The surface this binder covers is a patch of helices and short loops on a HEPN domain-containing protein from Bacillota. It has a greasy middle of aromatic and aliphatic side chains, with charged residues around it. The binder is a nanobody, a single antibody domain that reaches its target mostly through three loops, CDR1, CDR2 and CDR3. Every structure and every binding effect described here was computed; none was measured in the laboratory.

The target sequence: MNYWLDMGEYDLNTAKAMLDTKRYLYVGFMCHQVIEKMLKGSYVSQKEEVPPYTHNLAYLAELTGLTEEFTEDQRAFIRELRPLNIETRYPENKERIMQALDNEKCLEIYSKTKELSEWIQKRLRS
The starting nanobody: EVQLVESGGGTVQPGGSLRLSCEVSGTFINIVLLGWDRQAPGKQRELVATIFINGITDYADSVKGRFAISRDKDKNTVYLEMNNLKPEDTAVYYCDVIYFNLIRREAEVSWGQGTQVTVSS

Folding the sequences together gives this model.
Amino acid sequence: MNYWLDMGEYDLNTAKAMLDTKRYLYVGFMCHQVIEKMLKGSYVSQKEEVPPYTHNLAYLAELTGLTEEFTEDQRAFIRELRPLNIETRYPENKERIMQALDNEKCLEIYSKTKELSEWIQKRLRS
Amino acid sequence: EVQLVESGGGTVQPGGSLRLSCEVSGTFINIVLLGWDRQAPGKQRELVATIFINGITDYADSVKGRFAISRDKDKNTVYLEMNNLKPEDTAVYYCDVIYFNLIRREAEVSWGQGTQVTVSS
Repeated sequence: MNYWLDMGEYDLNTAKAMLDTKRYLYVGFMCHQVIEKMLKGSYVSQKEEVPPYTHNLAYLAELTGLTEEFTEDQRAFIRELRPLNIETRYPENKERIMQALDNEKCLEIYSKTKELSEWIQKRLRS
Repeated sequence: EVQLVESGGGTVQPGGSLRLSCEVSGTFINIVLLGWDRQAPGKQRELVATIFINGITDYADSVKGRFAISRDKDKNTVYLEMNNLKPEDTAVYYCDVIYFNLIRREAEVSWGQGTQVTVSS
């Protein structure tokens, strides 16, 4: 059983609730968490090992070999998600992120997160 | 079924302080985010303060530096410390929760019935 994939779906569902209630800072954070967990799920599926303790999406994509399979749009989206991991950010960065995130942007981020999440999972199920 | 019970509202003079409490109860849920909204007469409901389960907080600009949100990790209780209250803070204050329902496997939102805060001389 791939626990990481289940947790990623949990976070995607939560991101939708935060979007619907206009908690845009948390939409960005949750979307980062979705992809992190999907990449860790891919790592476990491939290597049958505990994934590294990291929040670095690009690094996880490299370790799983998915970077080479990503389209350029998917790679760009991974870079777009990086600053949204507010657990690792100074308070000043949090305020800047809040100013950049509105309903339209969060809907876009959520939709791209859902699509990439589904793409990753489909490849694991073959 | 999730229940939220607010308390601590009341009438104070400008410059006064109040502490709101909200107890969240329910079975088979994982709480993700707790918060406070408010609705003044004739205005839209607005977000006041939120606290994510990992401790990250966020505040409306109009209350920064005057209000503080906190939670009791051992209880499902959220607090709003309101200091230096102004007439424009007069509103019904609603507790809210975003939680994951373990049975339906869905994220859900619930609000309390509200508690009145009145700031007047």

Residues are numbered sequentially along each chain as shown. On the target, the patch centred on Y26, with M18, L25, F29 and M98 nearby. Y10, N13, T14, A17 and T21 continued it along a helix, and R23, K94 and E95 supplied charge. In the starting model, the binder's CDR2 lay over Y26 and its neighbours, and CDR3 ran along the helix from Y10 to T21. D96 of the binder formed a salt bridge with target R23, and K64 formed another with E95. This design was the first running best.

## First mutant: positions 98 and 100

The substitutions were I98->P and F100->L, both in CDR3. I98 had packed against target A17 and M18, while F100 had lain against Y10 and N13. Predicted affinity decreased sharply, and the starting design remained the running best. The model gave no reliable placement for the new side chains, so there were no new contacts to read. Proline is rigid and may have disturbed the loop at 98, but the two changes came together and neither can be singled out.

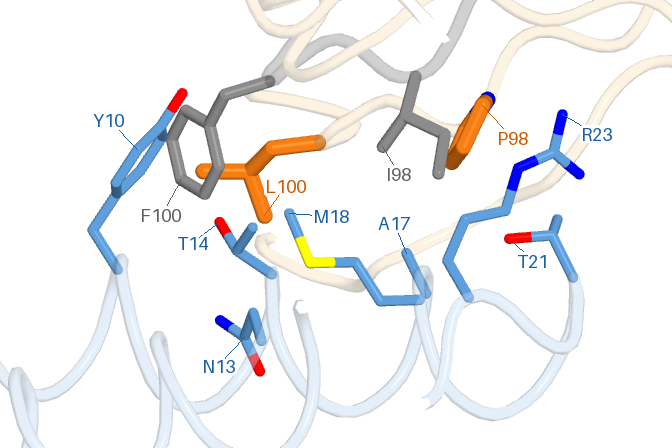
I98->P and F100->L beside target residues Y10, N13, A17 and M18, with the old side chains gray, the new ones orange and the target's residues blue. In every panel, a dashed line is a polar contact in that particular model; some don't hold up in repeat predictions, and the text doesn't count them.

## Second mutant: positions 57 and 100

Here the substitutions were T57->R in CDR2 and F100->P in CDR3. T57 had met target K94 through a backbone hydrogen bond, and F100 had again covered Y10 and N13. Predicted affinity hardly changed, and the running best stayed in place. R57 kept the backbone bond to K94, and P100 still touched Y10 but not N13. Elsewhere, V32 lost T14, and N54 and I56 lost E87. Because T57 used its backbone, the side chain there may matter little.

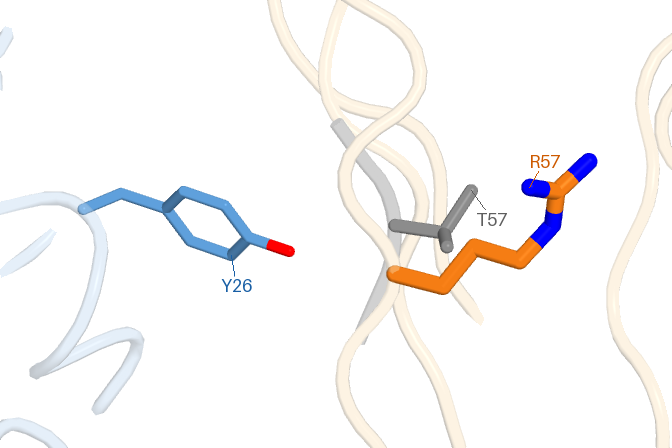
T57->R in CDR2, shown with target residue Y26.

## Third mutant: positions 98 and 100

This mutant carried I98->T and F100->G. The old side chains were the same pair as before, I98 on A17 and M18 and F100 on Y10 and N13. Predicted affinity fell heavily, so the running best did not change. Again the model offered no dependable pose. Threonine is more polar than isoleucine and glycine has no side chain at all, so the likely cost was lost greasy surface, shared between the two positions in a way this mutant cannot divide.

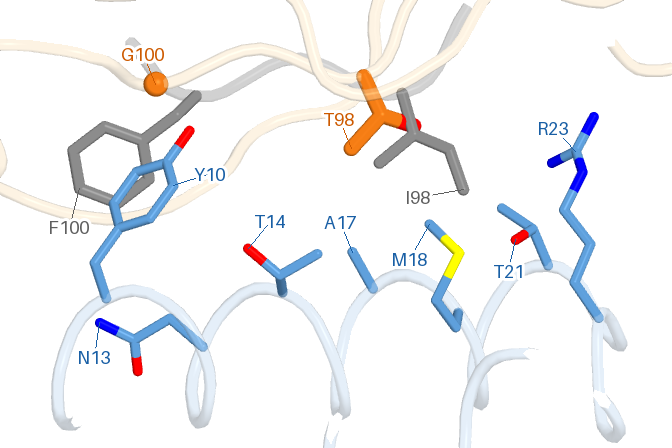
I98->T and F100->G near target residues Y10, N13, A17 and M18.

## Fourth mutant: positions 54 and 109

The substitutions were N54->D in CDR2 and V109->Q in CDR3. N54 had formed a hydrogen bond with target E87, and V109 had packed on T21. A large decrease in predicted affinity followed, and the running best was kept. No trustworthy interface was left to inspect. One plausible reason is charge: aspartate would have set a negative group near the negative E87. The glutamine may have contributed too.

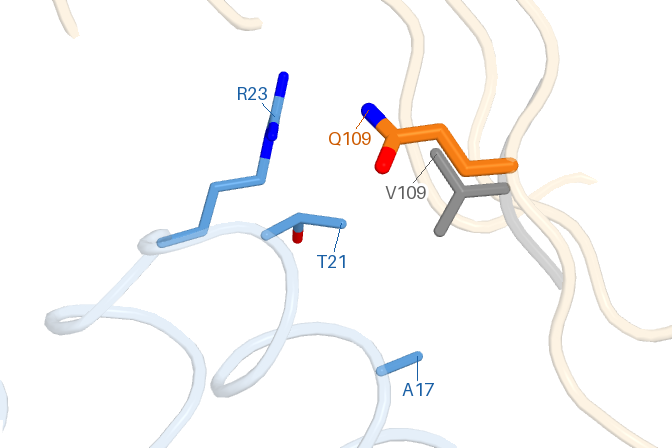
V109->Q in CDR3, with target residues A17, T21 and R23.

## Fifth mutant: positions 33 and 98

L33->W in CDR1 was paired with I98->F in CDR3. L33 had nestled among target M18, R23 and Y26, and I98 had sat on A17 and M18. Predicted affinity dropped steeply, leaving the running best as it was. The model could not place the mutant with confidence. Both new side chains are larger, flat aromatics, and both old ones met M18, so crowding is a fair guess, though not one the model shows directly.

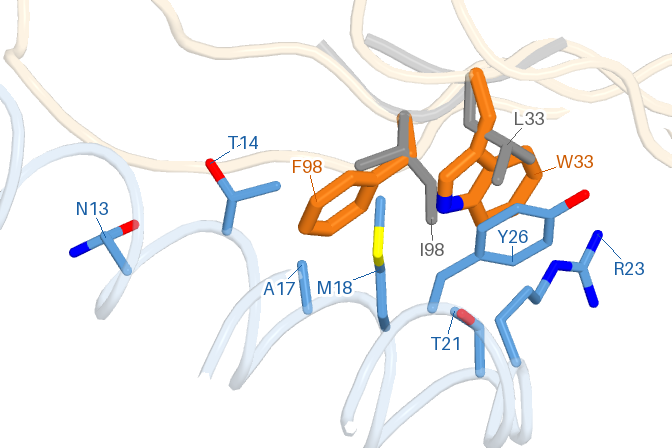
L33->W and I98->F laid onto the earlier design's pose, with target residues A17, M18, R23 and Y26.

## Sixth mutant: positions 54 and 107

Next came N54->I in CDR2 and A107->F in CDR3. N54 had its hydrogen bond to E87; A107 had touched N13 and bonded to it through the backbone. The result was a severe decrease in predicted affinity, and the running best stood. With no settled pose, the new contacts are unknown. Phenylalanine is far bulkier than alanine and may not have fitted against N13, but the loss of N54 could also have counted.

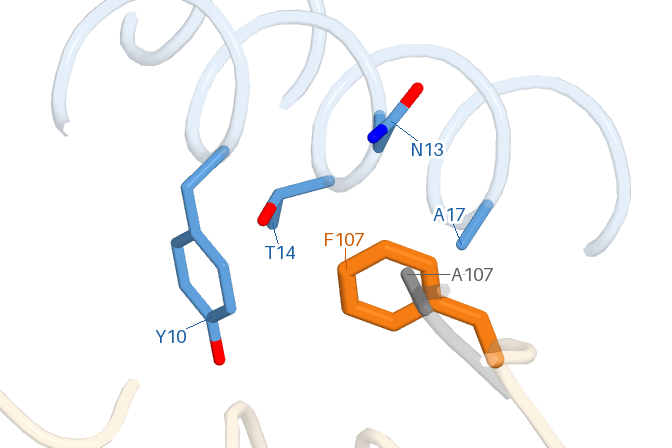
A107->F in CDR3, with target residues Y10, N13, T14 and A17.

## Seventh mutant: positions 51 and 107

The substitutions were I51->M in CDR2 and A107->D in CDR3. I51 had only grazed target Y26, whereas A107 had packed on N13 and held it with a backbone hydrogen bond. Predicted affinity decreased greatly, and the running best was unchanged. Once more the model reached no firm arrangement. Aspartate put a charge where a small, nonpolar side chain had been, which is the likelier source of trouble, although I51->M was not tested alone.

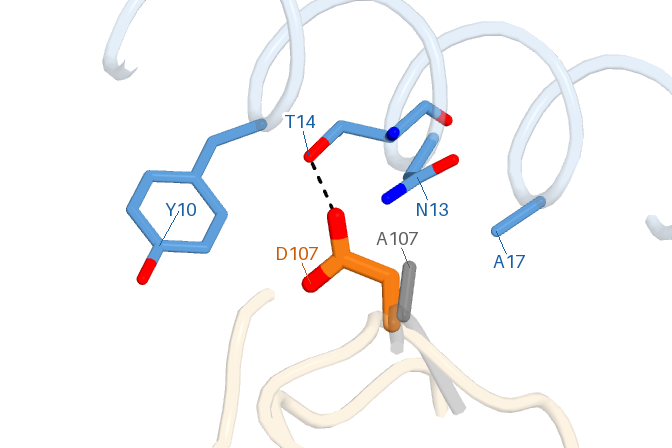
A107->D in CDR3, facing target residues Y10, N13, T14 and A17.

## Eighth mutant: positions 52 and 56

Two CDR2 substitutions came together, F52->L and I56->L. F52 had spread over target M18, Y26, F29 and M30. I56 had packed on I86 and E87 and formed a backbone hydrogen bond with Y26. Predicted affinity increased clearly, and this mutant became the running best. L52 kept Y26 and F29 but gave up M18 and M30. L56 kept I86 and the backbone bond, and now packed on L25 and Y26 as well. T50 and D58 also gained backbone bonds to Y26. The better greasy fit of L56 may have helped, but the gain belongs to the pair.

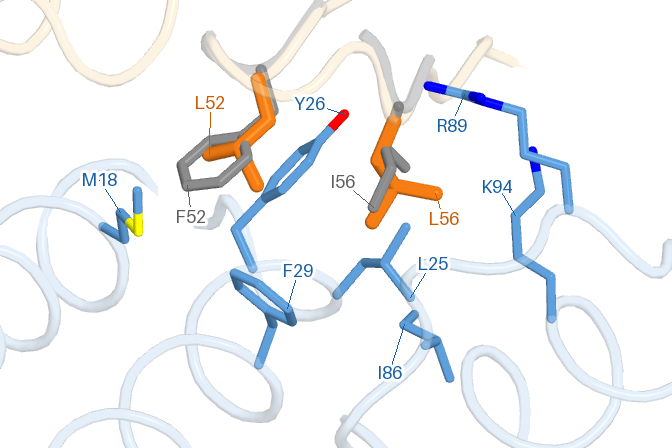
F52->L and I56->L over target residues L25, Y26, F29 and I86.

## Ninth mutant: positions 58 and 96

To that new running best were added D58->W in CDR2 and D96->N in CDR3. D58 had lain beside target L25, Y26 and M98, with a backbone hydrogen bond to Y26, and D96 had held its salt bridge to R23. Predicted affinity increased clearly again, and the mutant took over as the running best. W58 kept the same partners and the same backbone bond, N96 exchanged the salt bridge for a hydrogen bond to R23, and L47 now packed on R23. A large aromatic suits greasy neighbours better than a charged aspartate does, which is a reasonable inference for W58. The share due to N96 is unknown.

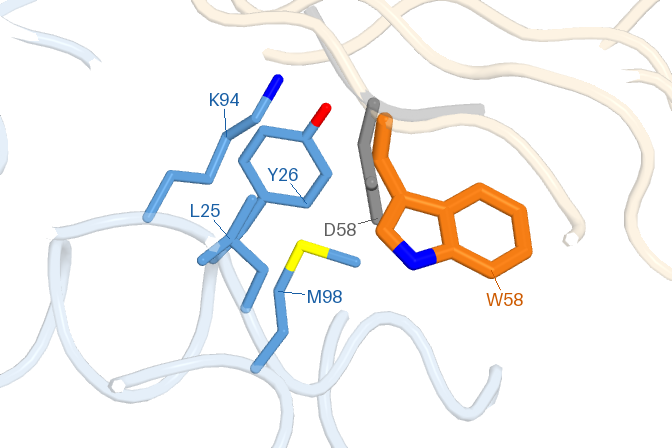
D58->W in CDR2, with target residues L25, Y26, K94 and M98.

## Tenth mutant: positions 106 and 107

In CDR3, E106->T was joined to A107->Y. E106 had made only slight contact with target N13, while A107 had packed on N13 and T14 and kept its backbone bond to N13. Predicted affinity decreased sharply, and the running best held. The model found no convincing placement. Tyrosine's bulk in alanine's place is the likelier problem, since E106 had so little contact to lose.

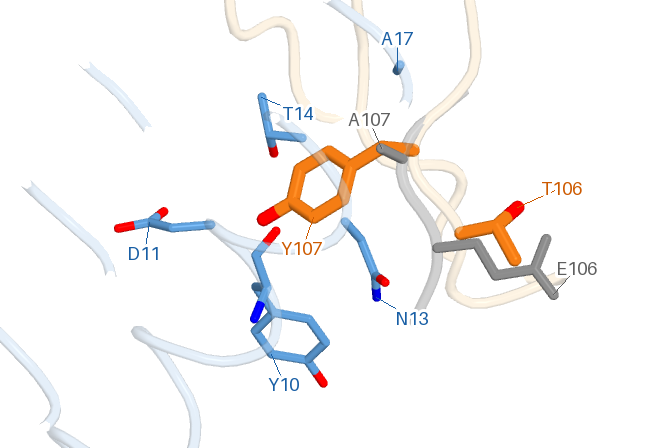
E106->T and A107->Y near target residues Y10, N13, T14 and A17.

## Eleventh mutant: positions 100 and 107

This one combined F100->N with A107->M. F100 had covered Y10 and N13, and A107 had again met N13 and T14. Predicted affinity fell by a wide margin, and the running best was retained. This time there was an interface to examine. N100 touched only Y10, while M107 reached Y10, N13, T14 and A17, though without the backbone bond to N13. I98 gained T21, but V32 lost T14 and R105 lost its hydrogen bond to Y10. More packing at 107 did not rescue the mutant; replacing an aromatic with polar asparagine may have been part of the cost.

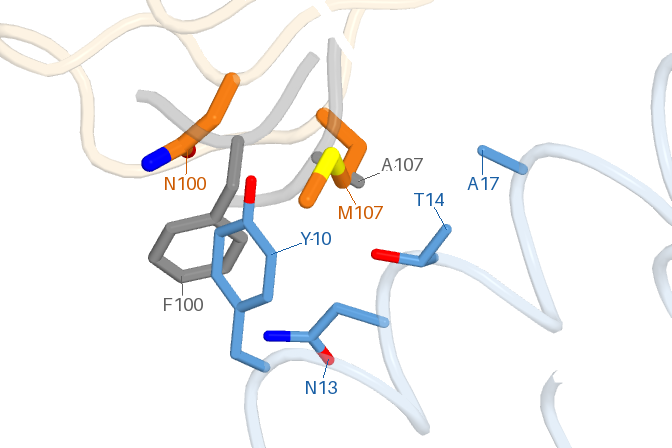
F100->N and A107->M with target residues Y10, N13, T14 and A17.

## Twelfth mutant: positions 52 and 96

The substitutions were L52->E in CDR2 and N96->E in CDR3. L52 had packed on target Y26 and F29, and N96 had formed its hydrogen bond with R23. Predicted affinity decreased drastically, so the running best carried on. No reliable pose emerged. A negative charge at 52, facing aromatic rings, is the probable fault; glutamate at 96 would at least have faced a positive arginine. The pair was not separated, however.

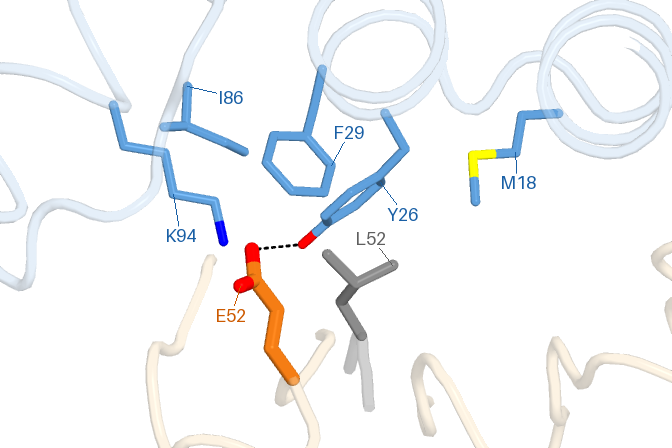
L52->E in CDR2, with target residues M18, Y26, F29 and I86.

## Thirteenth mutant: positions 52 and 55

L52->I came with G55->L, both in CDR2. L52 had its contacts with Y26 and F29, and G55 had just brushed target T88. Predicted affinity decreased, plainly but less than in the failures before it, and the running best stayed. I52 kept Y26 and lost F29, L55 found no steady partner, and L56 gained K94. The lost packing on F29 fits the decrease, though an exposed leucine at 55 may have added to it.

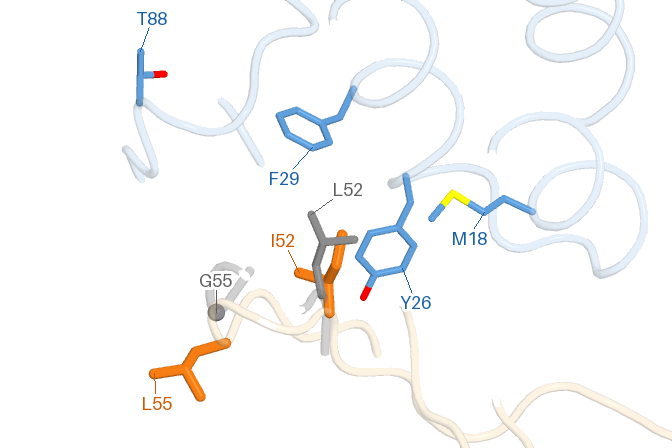
L52->I and G55->L near target residues Y26, F29 and T88.

## Fourteenth mutant: positions 52 and 109

Here L52->M was combined with V109->N. L52 had packed on Y26 and F29, and V109 on T21. Predicted affinity was essentially level, and the running best was not replaced. M52 held Y26 and F29 and added M30, N109 still packed on T21, and R105 lost its hydrogen bond to Y10. Methionine is nonpolar like leucine, which may be why position 52 accepted it.

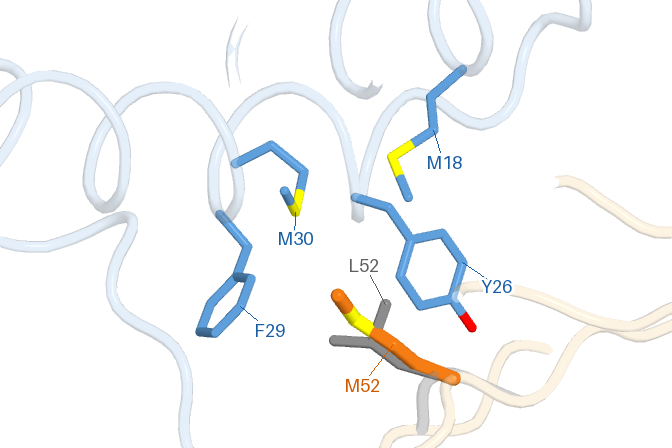
L52->M in CDR2, with target residues Y26, F29 and M30.

## Fifteenth mutant: positions 50 and 100

The substitutions were T50->S in CDR2 and F100->I in CDR3. T50 had packed on target R23 and Y26 and formed both side-chain and backbone hydrogen bonds with Y26. F100 had packed on Y10 and N13. Predicted affinity increased clearly, and this mutant became the running best. S50 kept both bonds and its packing on Y26 but let go of R23, while I100 kept Y10 and let go of N13. The listed contacts shrank, so they do not explain the gain, and neither substitution can claim it alone.

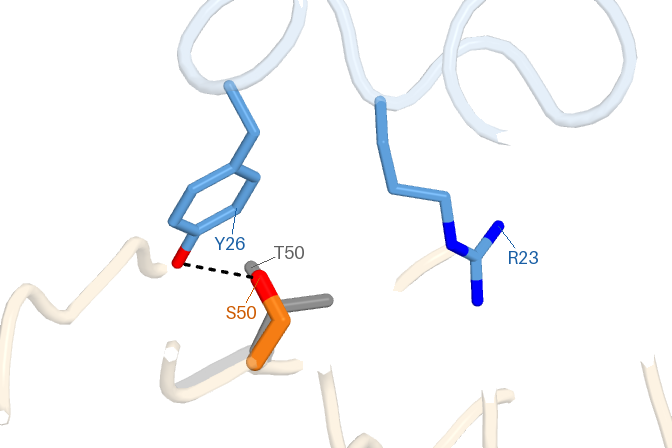
T50->S in CDR2, beside target residues R23 and Y26.

## The finished binder

That last mutant was the best design overall, with a predicted affinity far above the start. It carried T50->S, F52->L, I56->L, D58->W, D96->N and F100->I, and the model placed its interface with confidence.

The final nanobody: EVQLVESGGGTVQPGGSLRLSCEVSGTFINIVLLGWDRQAPGKQRELVASILINGLTWYADSVKGRFAISRDKDKNTVYLEMNNLKPEDTAVYYCNVIYINLIRREAEVSWGQGTQVTVSS

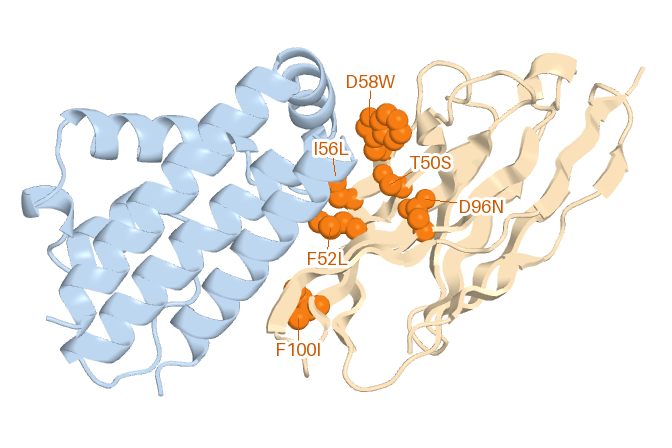
The whole final complex, with the target pale blue, the binder pale orange and the side chains that differ from the start as orange spheres.

## What this target wants

The predictions favor a greasy CDR2 over Y26. Position 52 needs a flexible, nonpolar side chain: leucine and methionine did well, isoleucine came with a loss, and glutamate with a collapse. Leucine at 56 and tryptophan at 58 suit L25, Y26 and their neighbours, and serine at 50 keeps its hydrogen bonds to Y26. Each of these arrived with a partner, so the credit stays shared.

In CDR3, position 98 is best left as isoleucine, since proline, threonine and phenylalanine all appeared in failed mutants. Position 107 is best left as alanine: phenylalanine, aspartate, tyrosine and methionine all coincided with large losses. Position 100 is more forgiving, with isoleucine favored and proline tolerated, but glycine and asparagine are poor bets. At 96, asparagine can serve R23 without a full charge. Position 109 accepted asparagine, while glutamine appeared only in a failure.

Asparagine at 54 and leucine at 33 are also worth keeping, though the evidence is tied to paired changes. K64, opposite E95, was never varied. Above all, the predictions advise against putting charge into the greasy centre or bulk where alanine 107 meets the helix.